# Sequence changes in a helical minibinder against an Apea-like HEPN domain

## The starting design

The target was an Apea-like HEPN domain-containing protein, and the binder was a 73-residue helical minibinder. Structures and outcomes alike were computed, not measured: each predicted change in binding reflects how a structure prediction model rated that variant's interface.

Target sequence: MIIQLVQDIRKALENNLYFVALSSALTLPDICGKAAYPEESSSRRRYISWYDEEIGKYEKNPEDKENMPYLSGEVIYSLRCSLLHEGNPNMNNDSLRADLPIDHFSLVIEKAKPFDIYSDSSSISNFGDKNIREYSMNVRRICMILCNVAESYYKEYKDKFHFNYEILIGMR

Starting binder sequence: EELSEEEIREIIKQVRKFYIIAMNNGFGDPELVKEVIDFLEKYKGNISEVLDIVYKYSKELFKQFIAFLLKIQ

Structure prediction before any mutation:
Amino acid sequence: MIIQLVQDIRKALENNLYFVALSSALTLPDICGKAAYPEESSSRRRYISWYDEEIGKYEKNPEDKENMPYLSGEVIYSLRCSLLHEGNPNMNNDSLRADLPIDHFSLVIEKAKPFDIYSDSSSISNFGDKNIREYSMNVRRICMILCNVAESYYKEYKDKFHFNYEILIGMR
Amino acid sequence: EELSEEEIREIIKQVRKFYIIAMNNGFGDPELVKEVIDFLEKYKGNISEVLDIVYKYSKELFKQFIAFLLKIQ
């Protein structure tokens, strides 16, 4: 169930278990995308469509004239696939660069801050003929965004979610 | 005075939008502050109900929204 998963992700962040938190949080658009787009057969399109509609469209600065790197649904889906489909948390192949305009993608881990406000950073650097496009993603930031948006989305559209099992906590 | 289901959906969508923008630009972003003030003015007769709605859909969004409102005062 989404509510229990969100609680577990928040608990993982509280205990500085960043990889567990990130890997789990990146599954939230899978769940919400299935609810939002039940007629769409492509899990990739469901994922990206939900993320872009609910989160991604607000990640791009509307005043951006330089087309700065940002966390689009394509970027987040690529990260999810890198972490989940390669069978382990092997980050030596940055598959986020395969079909995306980001040359260097970094994960940033920092301690908890008051009000839980964190920032990502991006840059475009010119070096000779090269444009180097970089994005640094704060792990706490994206996990919290995914949790808070998915939780509220679930409660808004509860009837669209279908789970085939019950989670019984603390029962024997 | 009661909010319609359409208004309820709009409220939570706006609060999610404010939250994501705050996570990008911080609480002090002038355009965000302006949008939140306009939002509060639109619902000024129903602020208690707006806050109940936000809390119902996410305690964490509620906490962040309250923190933001306290910051801009």

The binder's first helix supplied most of the interface. Its Arg9 and Arg16 formed salt bridges with the target's Glu156, and Arg16 also paired with target Glu54. Ile20 lay against target Ile55, Tyr58 and Val149, while Tyr19 and Met23 both met target Ile145. Near the other end of the binder, Tyr57 covered target Ser152, Lys155 and Glu156, Glu60 rested on target Arg10, and Leu61 touched target Asn148.

Each variant below was built on the best design so far, called the parent, and replaced it only if it ranked better.

## Tyrosine in place of Met23, phenylalanine in place of Tyr57

The interface with the target after these two changes was predicted to be far less stable, and the parent was kept. In the parent, Met23 sat against target Arg141 and Ile145, and Tyr57 lay over Ser152, Lys155 and Glu156. The model gave no trustworthy placement for the variant, so its new contacts cannot be read. The bulkier, more rigid tyrosine may have fitted poorly at position 23, but the two changes were not separated.

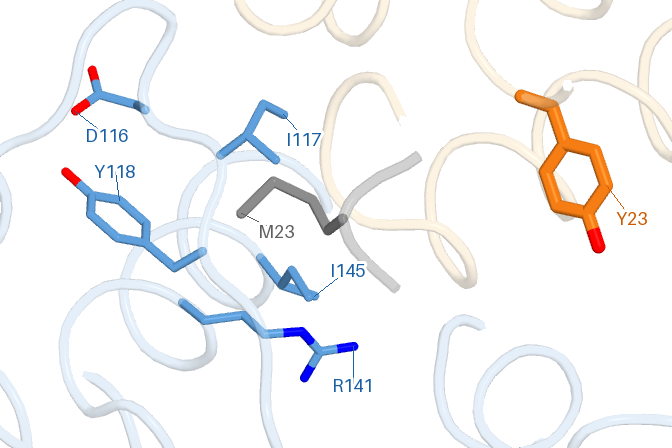
The binder's Met23 (gray) and its tyrosine replacement (orange), laid onto the parent's pose, with target residues including Arg141 and Ile145 in blue. The close-ups each come from a single predicted structure, whose polar contacts are dashed; the text counts only contacts that most of the models share.

## Isoleucine in place of Phe27, glutamate in place of Tyr57

This variant, built from the parent, was predicted to be by far the weaker binder and was not carried forward. Phe27 had touched target Ile117 from a loop, and Tyr57 had made the broad contact already described. Again the model was unsure of the binding arrangement. Glutamate could have been repelled by target Glu156, yet neighboring Lys155 should have attracted it, so the old contacts do not settle the cause.

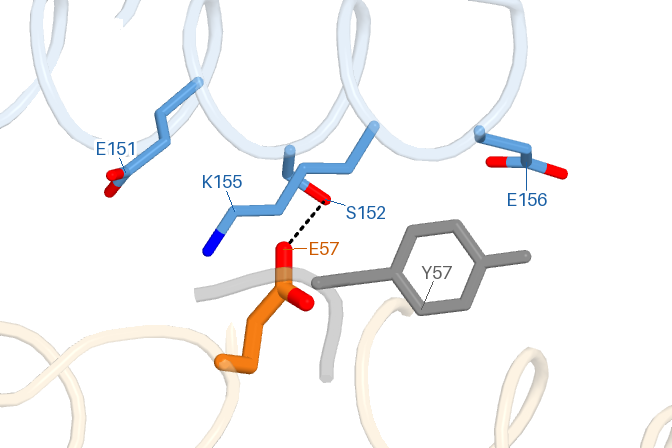
Glutamate in place of the binder's Tyr57, near target Glu151, Ser152, Lys155 and Glu156.

## Tryptophan in place of Phe27, glutamine in place of Glu60

Compared with the parent, this pair was predicted to reduce affinity for the target sharply, and the parent stood. Phe27 had met target Ile117, and Glu60 had rested against target Arg10. No reliable pose emerged to show what replaced those contacts. Glutamine is close to glutamate in size but lacks its negative charge, which may have mattered beside the positively charged arginine. The larger tryptophan could equally have been at fault.

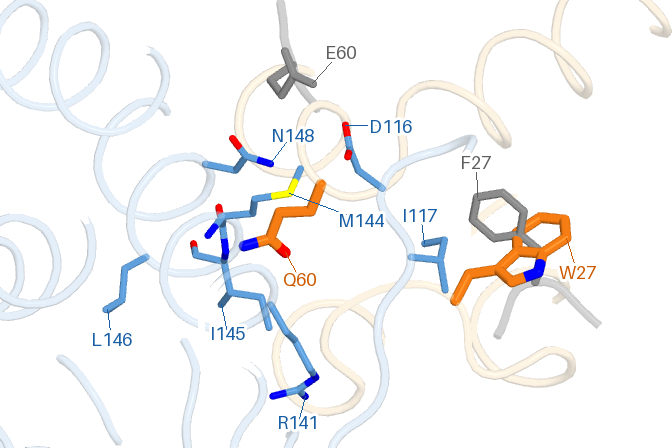
Tryptophan in place of the binder's Phe27 and glutamine in place of Glu60, laid onto the parent's pose, with target residues including Ile117 and Arg141.

## Glutamate in place of Lys17, alanine in place of Glu60

The interface after these changes was predicted to be much less stable, and neither was kept. Lys17 had lain against target Tyr58, and Glu60 against target Arg10. The variant's own contacts could not be resolved with confidence. One change reversed a charge and the other removed one. With acidic Glu54 and Glu59 close to Tyr58 in the target's sequence, a negative residue at position 17 was plausibly unwelcome, though the pair leaves the blame shared.

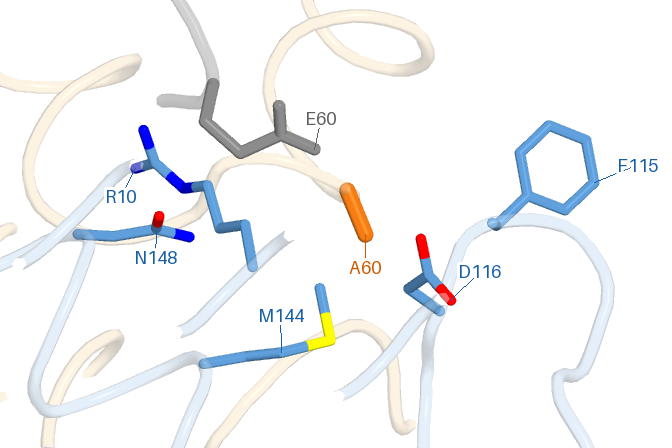
Alanine in place of the binder's Glu60, laid onto the parent's pose, with target residues including Arg10 and Phe115.

## Histidine in place of Arg9, glutamine in place of Glu49

Built from the parent, this variant was predicted to be the stronger binder, and it became the new parent. Arg9 had formed a salt bridge and a hydrogen bond with target Glu156 while touching Tyr157. His9 kept a hydrogen bond to Glu156 and contact with both residues, without the salt bridge. Position 49 had no steady contact with the target before or after. A smaller polar ring evidently could serve at position 9, but the contacts do not explain why the pair ranked higher.

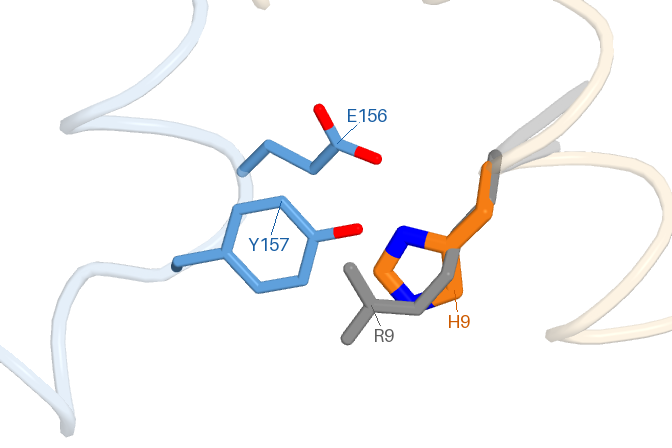
Histidine in place of the binder's Arg9, near target Glu156 and Tyr157.

## Serine in place of Ile12, glutamine in place of Tyr57

Compared with the parent, these changes were predicted to enhance affinity for the target by a large margin, and both were carried forward. Ser12 still touched target Glu156, as Ile12 had. Gln57 gained a hydrogen bond to target Ser152 and kept contact with Lys155, while giving up Glu156. Elsewhere, Lys13 gained a salt bridge with target Glu53, despite lying near the like-charged Lys57 of the target, and Met23 lost its contact with target Arg141. Uncharged polar side chains probably suited this polar, charged surface, though the two shares cannot be divided.

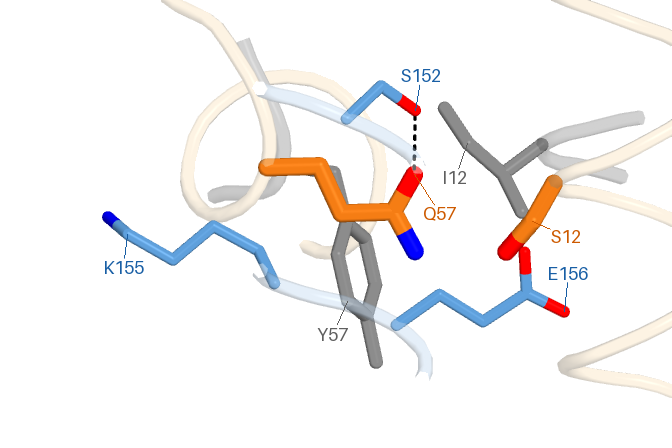
Serine in place of the binder's Ile12 and glutamine in place of Tyr57, near target Ser152, Lys155 and Glu156.

## Valine in place of Ile20, glutamate in place of Lys56

The interface with the target after these changes was predicted to be about as stable as before, so the parent was retained. Val20 kept Ile20's contacts with target Ile55 and Tyr58 but lost the one with Val149, as might be expected of a shorter side chain. Lys56 had only grazed target Lys155; Glu56 formed a hydrogen bond to it through the binder's backbone. Together the modest loss and gain roughly balanced.

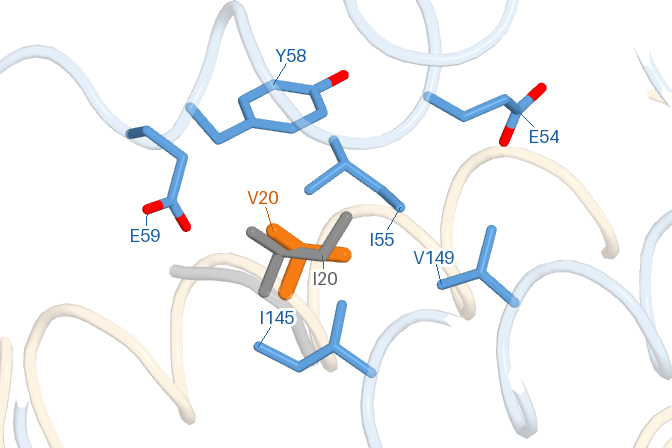
Valine in place of the binder's Ile20, with target residues including Ile55, Tyr58 and Val149.

## Asparagine in place of Arg16, arginine in place of Gln64

This variant of the parent was predicted to be by far the weaker binder, and neither change was kept. Arg16 had paired with target Glu54 and Glu156 while touching Val149, Ser152 and Tyr153. Asn16 kept contact with Val149 and a hydrogen bond to Ser152, but both salt bridges vanished. Arg64 preserved the side-chain hydrogen bond to the backbone of target Phe115. Losing a long, positive side chain between two acidic residues is the likelier cause, though not an isolated one.

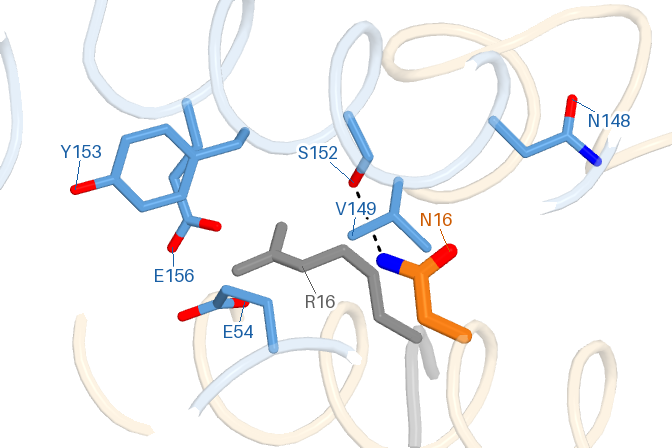
Asparagine in place of the binder's Arg16, with target residues including Glu54, Ser152 and Glu156.

## Tryptophan in place of Ile20, tyrosine in place of Lys56

Compared with the parent, this pair was predicted to reduce affinity for the target greatly, and it was set aside. Ile20 had lain among target Ile55, Tyr58 and Val149; Lys56 had made only marginal contact with target Lys155. The model could not place the variant convincingly. Tryptophan was probably too large for a position where the smaller valine had been accommodated, but tyrosine's part remains unknown.

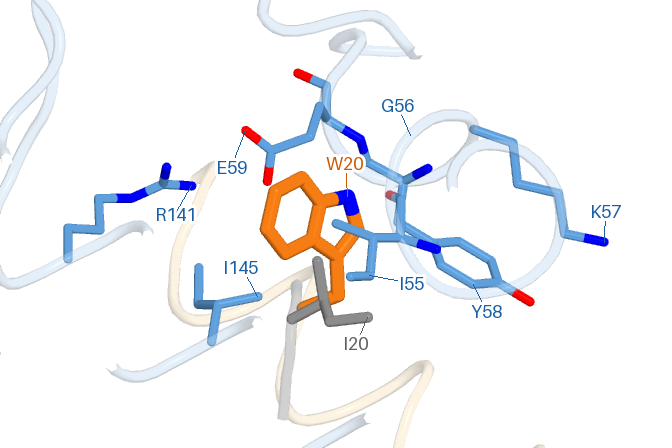
Tryptophan in place of the binder's Ile20, laid onto the parent's pose, with target residues including Ile55, Tyr58 and Ile145.

## Threonine in place of Met23, alanine in place of Leu61

The interface after these changes was predicted to be much less stable, and the parent was unchanged. Met23 had touched target Ile145, whereas Thr23 met Met144 instead. Leu61 had a firm contact with target Asn148; Ala61 made only fleeting contact with Asn148 and Ser152. Arg16 also lost its hydrogen bond to target Ser152. Both replacements were smaller, and the loss of hydrophobic surface offers a reasonable joint explanation.

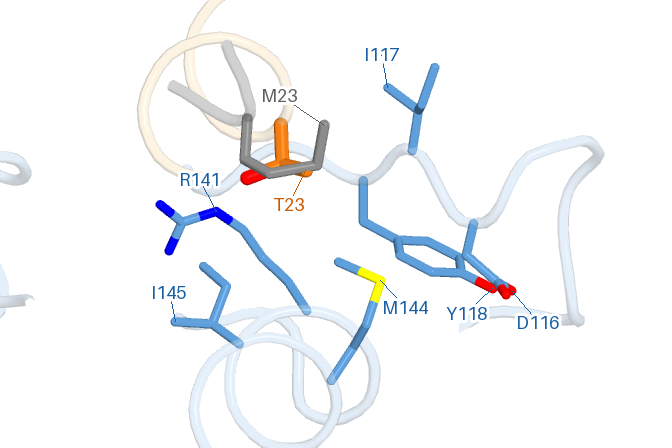
Threonine in place of the binder's Met23, with target residues including Met144 and Ile145.

## Phenylalanine in place of His9, valine in place of Ile20

Built from the parent, this variant was predicted to be much the weaker binder, and it was not adopted. His9 had hydrogen bonds to target Glu156 and Tyr157; Phe9 still touched both residues but could not form those bonds. Val20 again gave up target Val149 alone. Since valine had ranked about level when paired with glutamate at position 56, the loss of polarity at position 9 is the more probable cause.

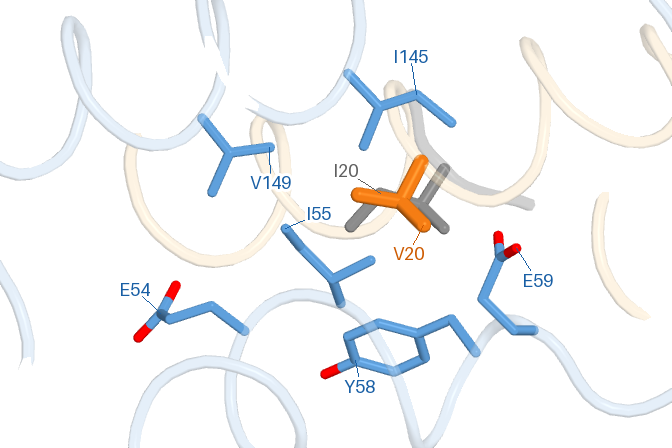
Valine in place of the binder's Ile20, with target residues including Ile55, Tyr58 and Val149.

## Valine in place of Ile20, lysine in place of Asn25

Compared with the parent, these changes were predicted to enhance affinity for the target, and both entered the new parent. Val20 kept target Ile55 and Tyr58 while losing Val149. Asn25 had no steady contact, and Lys25 only brushed target Pro62. Met23 gained a hydrogen bond from its backbone to target Arg141. These small differences do not clearly account for the improvement, nor do they show which change was responsible.

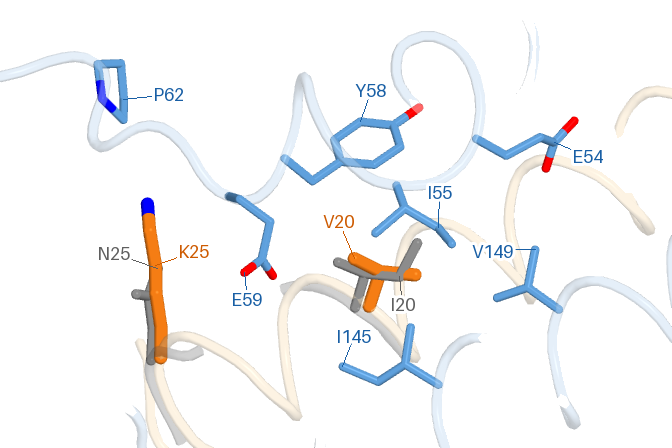
Valine in place of the binder's Ile20 and lysine in place of Asn25, with target residues including Ile55, Tyr58 and Pro62.

## Leucine in place of Lys17, arginine in place of Tyr19

The interface with the target after these changes was predicted to be far less stable, and the parent remained in place. Lys17 had lain against target Tyr58. Tyr19 had touched target Ile145, Asn148 and Val149, with a hydrogen bond to Asn148. No dependable pose was available for the variant. Arginine's charge may have sat badly beside Ile145 and Val149, although the leucine change could also have contributed.

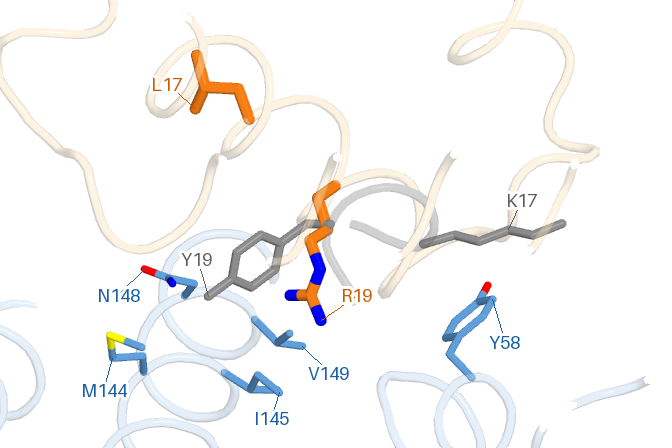
Leucine in place of the binder's Lys17 and arginine in place of Tyr19, laid out with target residues including Tyr58, Ile145 and Asn148.

## Tyrosine in place of Asn24, arginine in place of Ser58

This variant of the parent was predicted to be by far the weaker binder, and neither change was retained. Asn24's side chain had hydrogen-bonded to the backbone of target Tyr58, and Ser58 had bonded to target Glu151. The new contacts were too uncertain to interpret. Arginine should have been attracted to Glu151, so charge alone does not explain the result; both new side chains were much larger, and crowding is plausible.

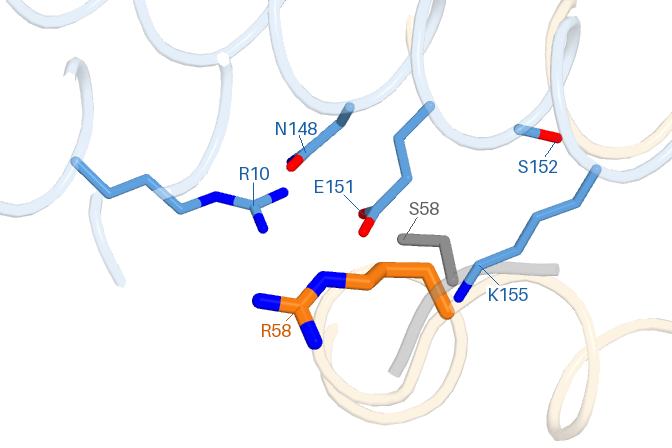
Arginine in place of the binder's Ser58, with target residues including Glu151, Ser152 and Lys155.

## Asparagine in place of Arg16, lysine in place of Ile21

Compared with the parent, this pair was predicted to reduce affinity for the target severely, and the parent was kept. Arg16 had its salt bridges with target Glu54 and Glu156, and Ile21 touched target Tyr58. The model reached no firm placement. Asparagine again removed the positive charge facing two acidic residues, a plausible reason for the drop, while lysine replaced a hydrophobic contact with a charged one.

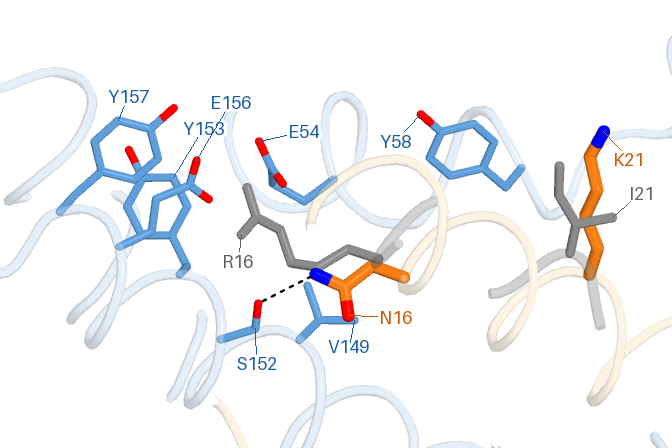
Asparagine in place of the binder's Arg16 and lysine in place of Ile21, with target residues including Glu54, Tyr58 and Glu156.

## The final design

The best design overall was the variant that introduced Val20 and Lys25, which also carried His9, Ser12, Gln49 and Gln57. It was predicted to bind far better than the starting design.

Final binder sequence: EELSEEEIHEISKQVRKFYVIAMNKGFGDPELVKEVIDFLEKYKGNISQVLDIVYKQSKELFKQFIAFLLKIQ

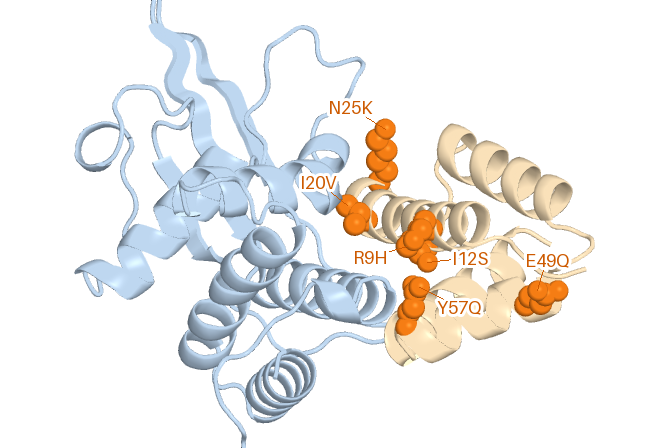
The whole final complex, with the target in pale blue, the binder in pale orange, and the side chains that differ from the start as orange spheres.

## What this target wants from a binder

The predictions favor a first helix that matches the target's mix of acidic and hydrophobic residues. Arg16 should stay long and positive, between target Glu54 and Glu156: asparagine accompanied a large loss both times, with different partners. Position 9 favors a polar side chain able to hydrogen-bond with Glu156; histidine served, while phenylalanine coincided with a steep decline.

Position 20 favors a modest hydrophobic side chain against target Ile55 and Tyr58. Valine ranked from much worse to better depending on its partner, so it appears tolerated, not beneficial in itself; tryptophan is best avoided. The predictions also favor keeping Tyr19, Ile21, Met23 and Leu61 for their hydrophobic contacts, and Lys17 beside target Tyr58, though every test there involved a second change.

On the far side, glutamine at position 57 is favored near target Ser152 and Lys155, whereas phenylalanine and glutamate appeared only in failing pairs. Small Ser58, compact Asn24 and negative Glu60 are likewise safer kept, with the same doubt about paired changes. Finally, contacts were an incomplete guide: some gains came with changes that scarcely touched the target.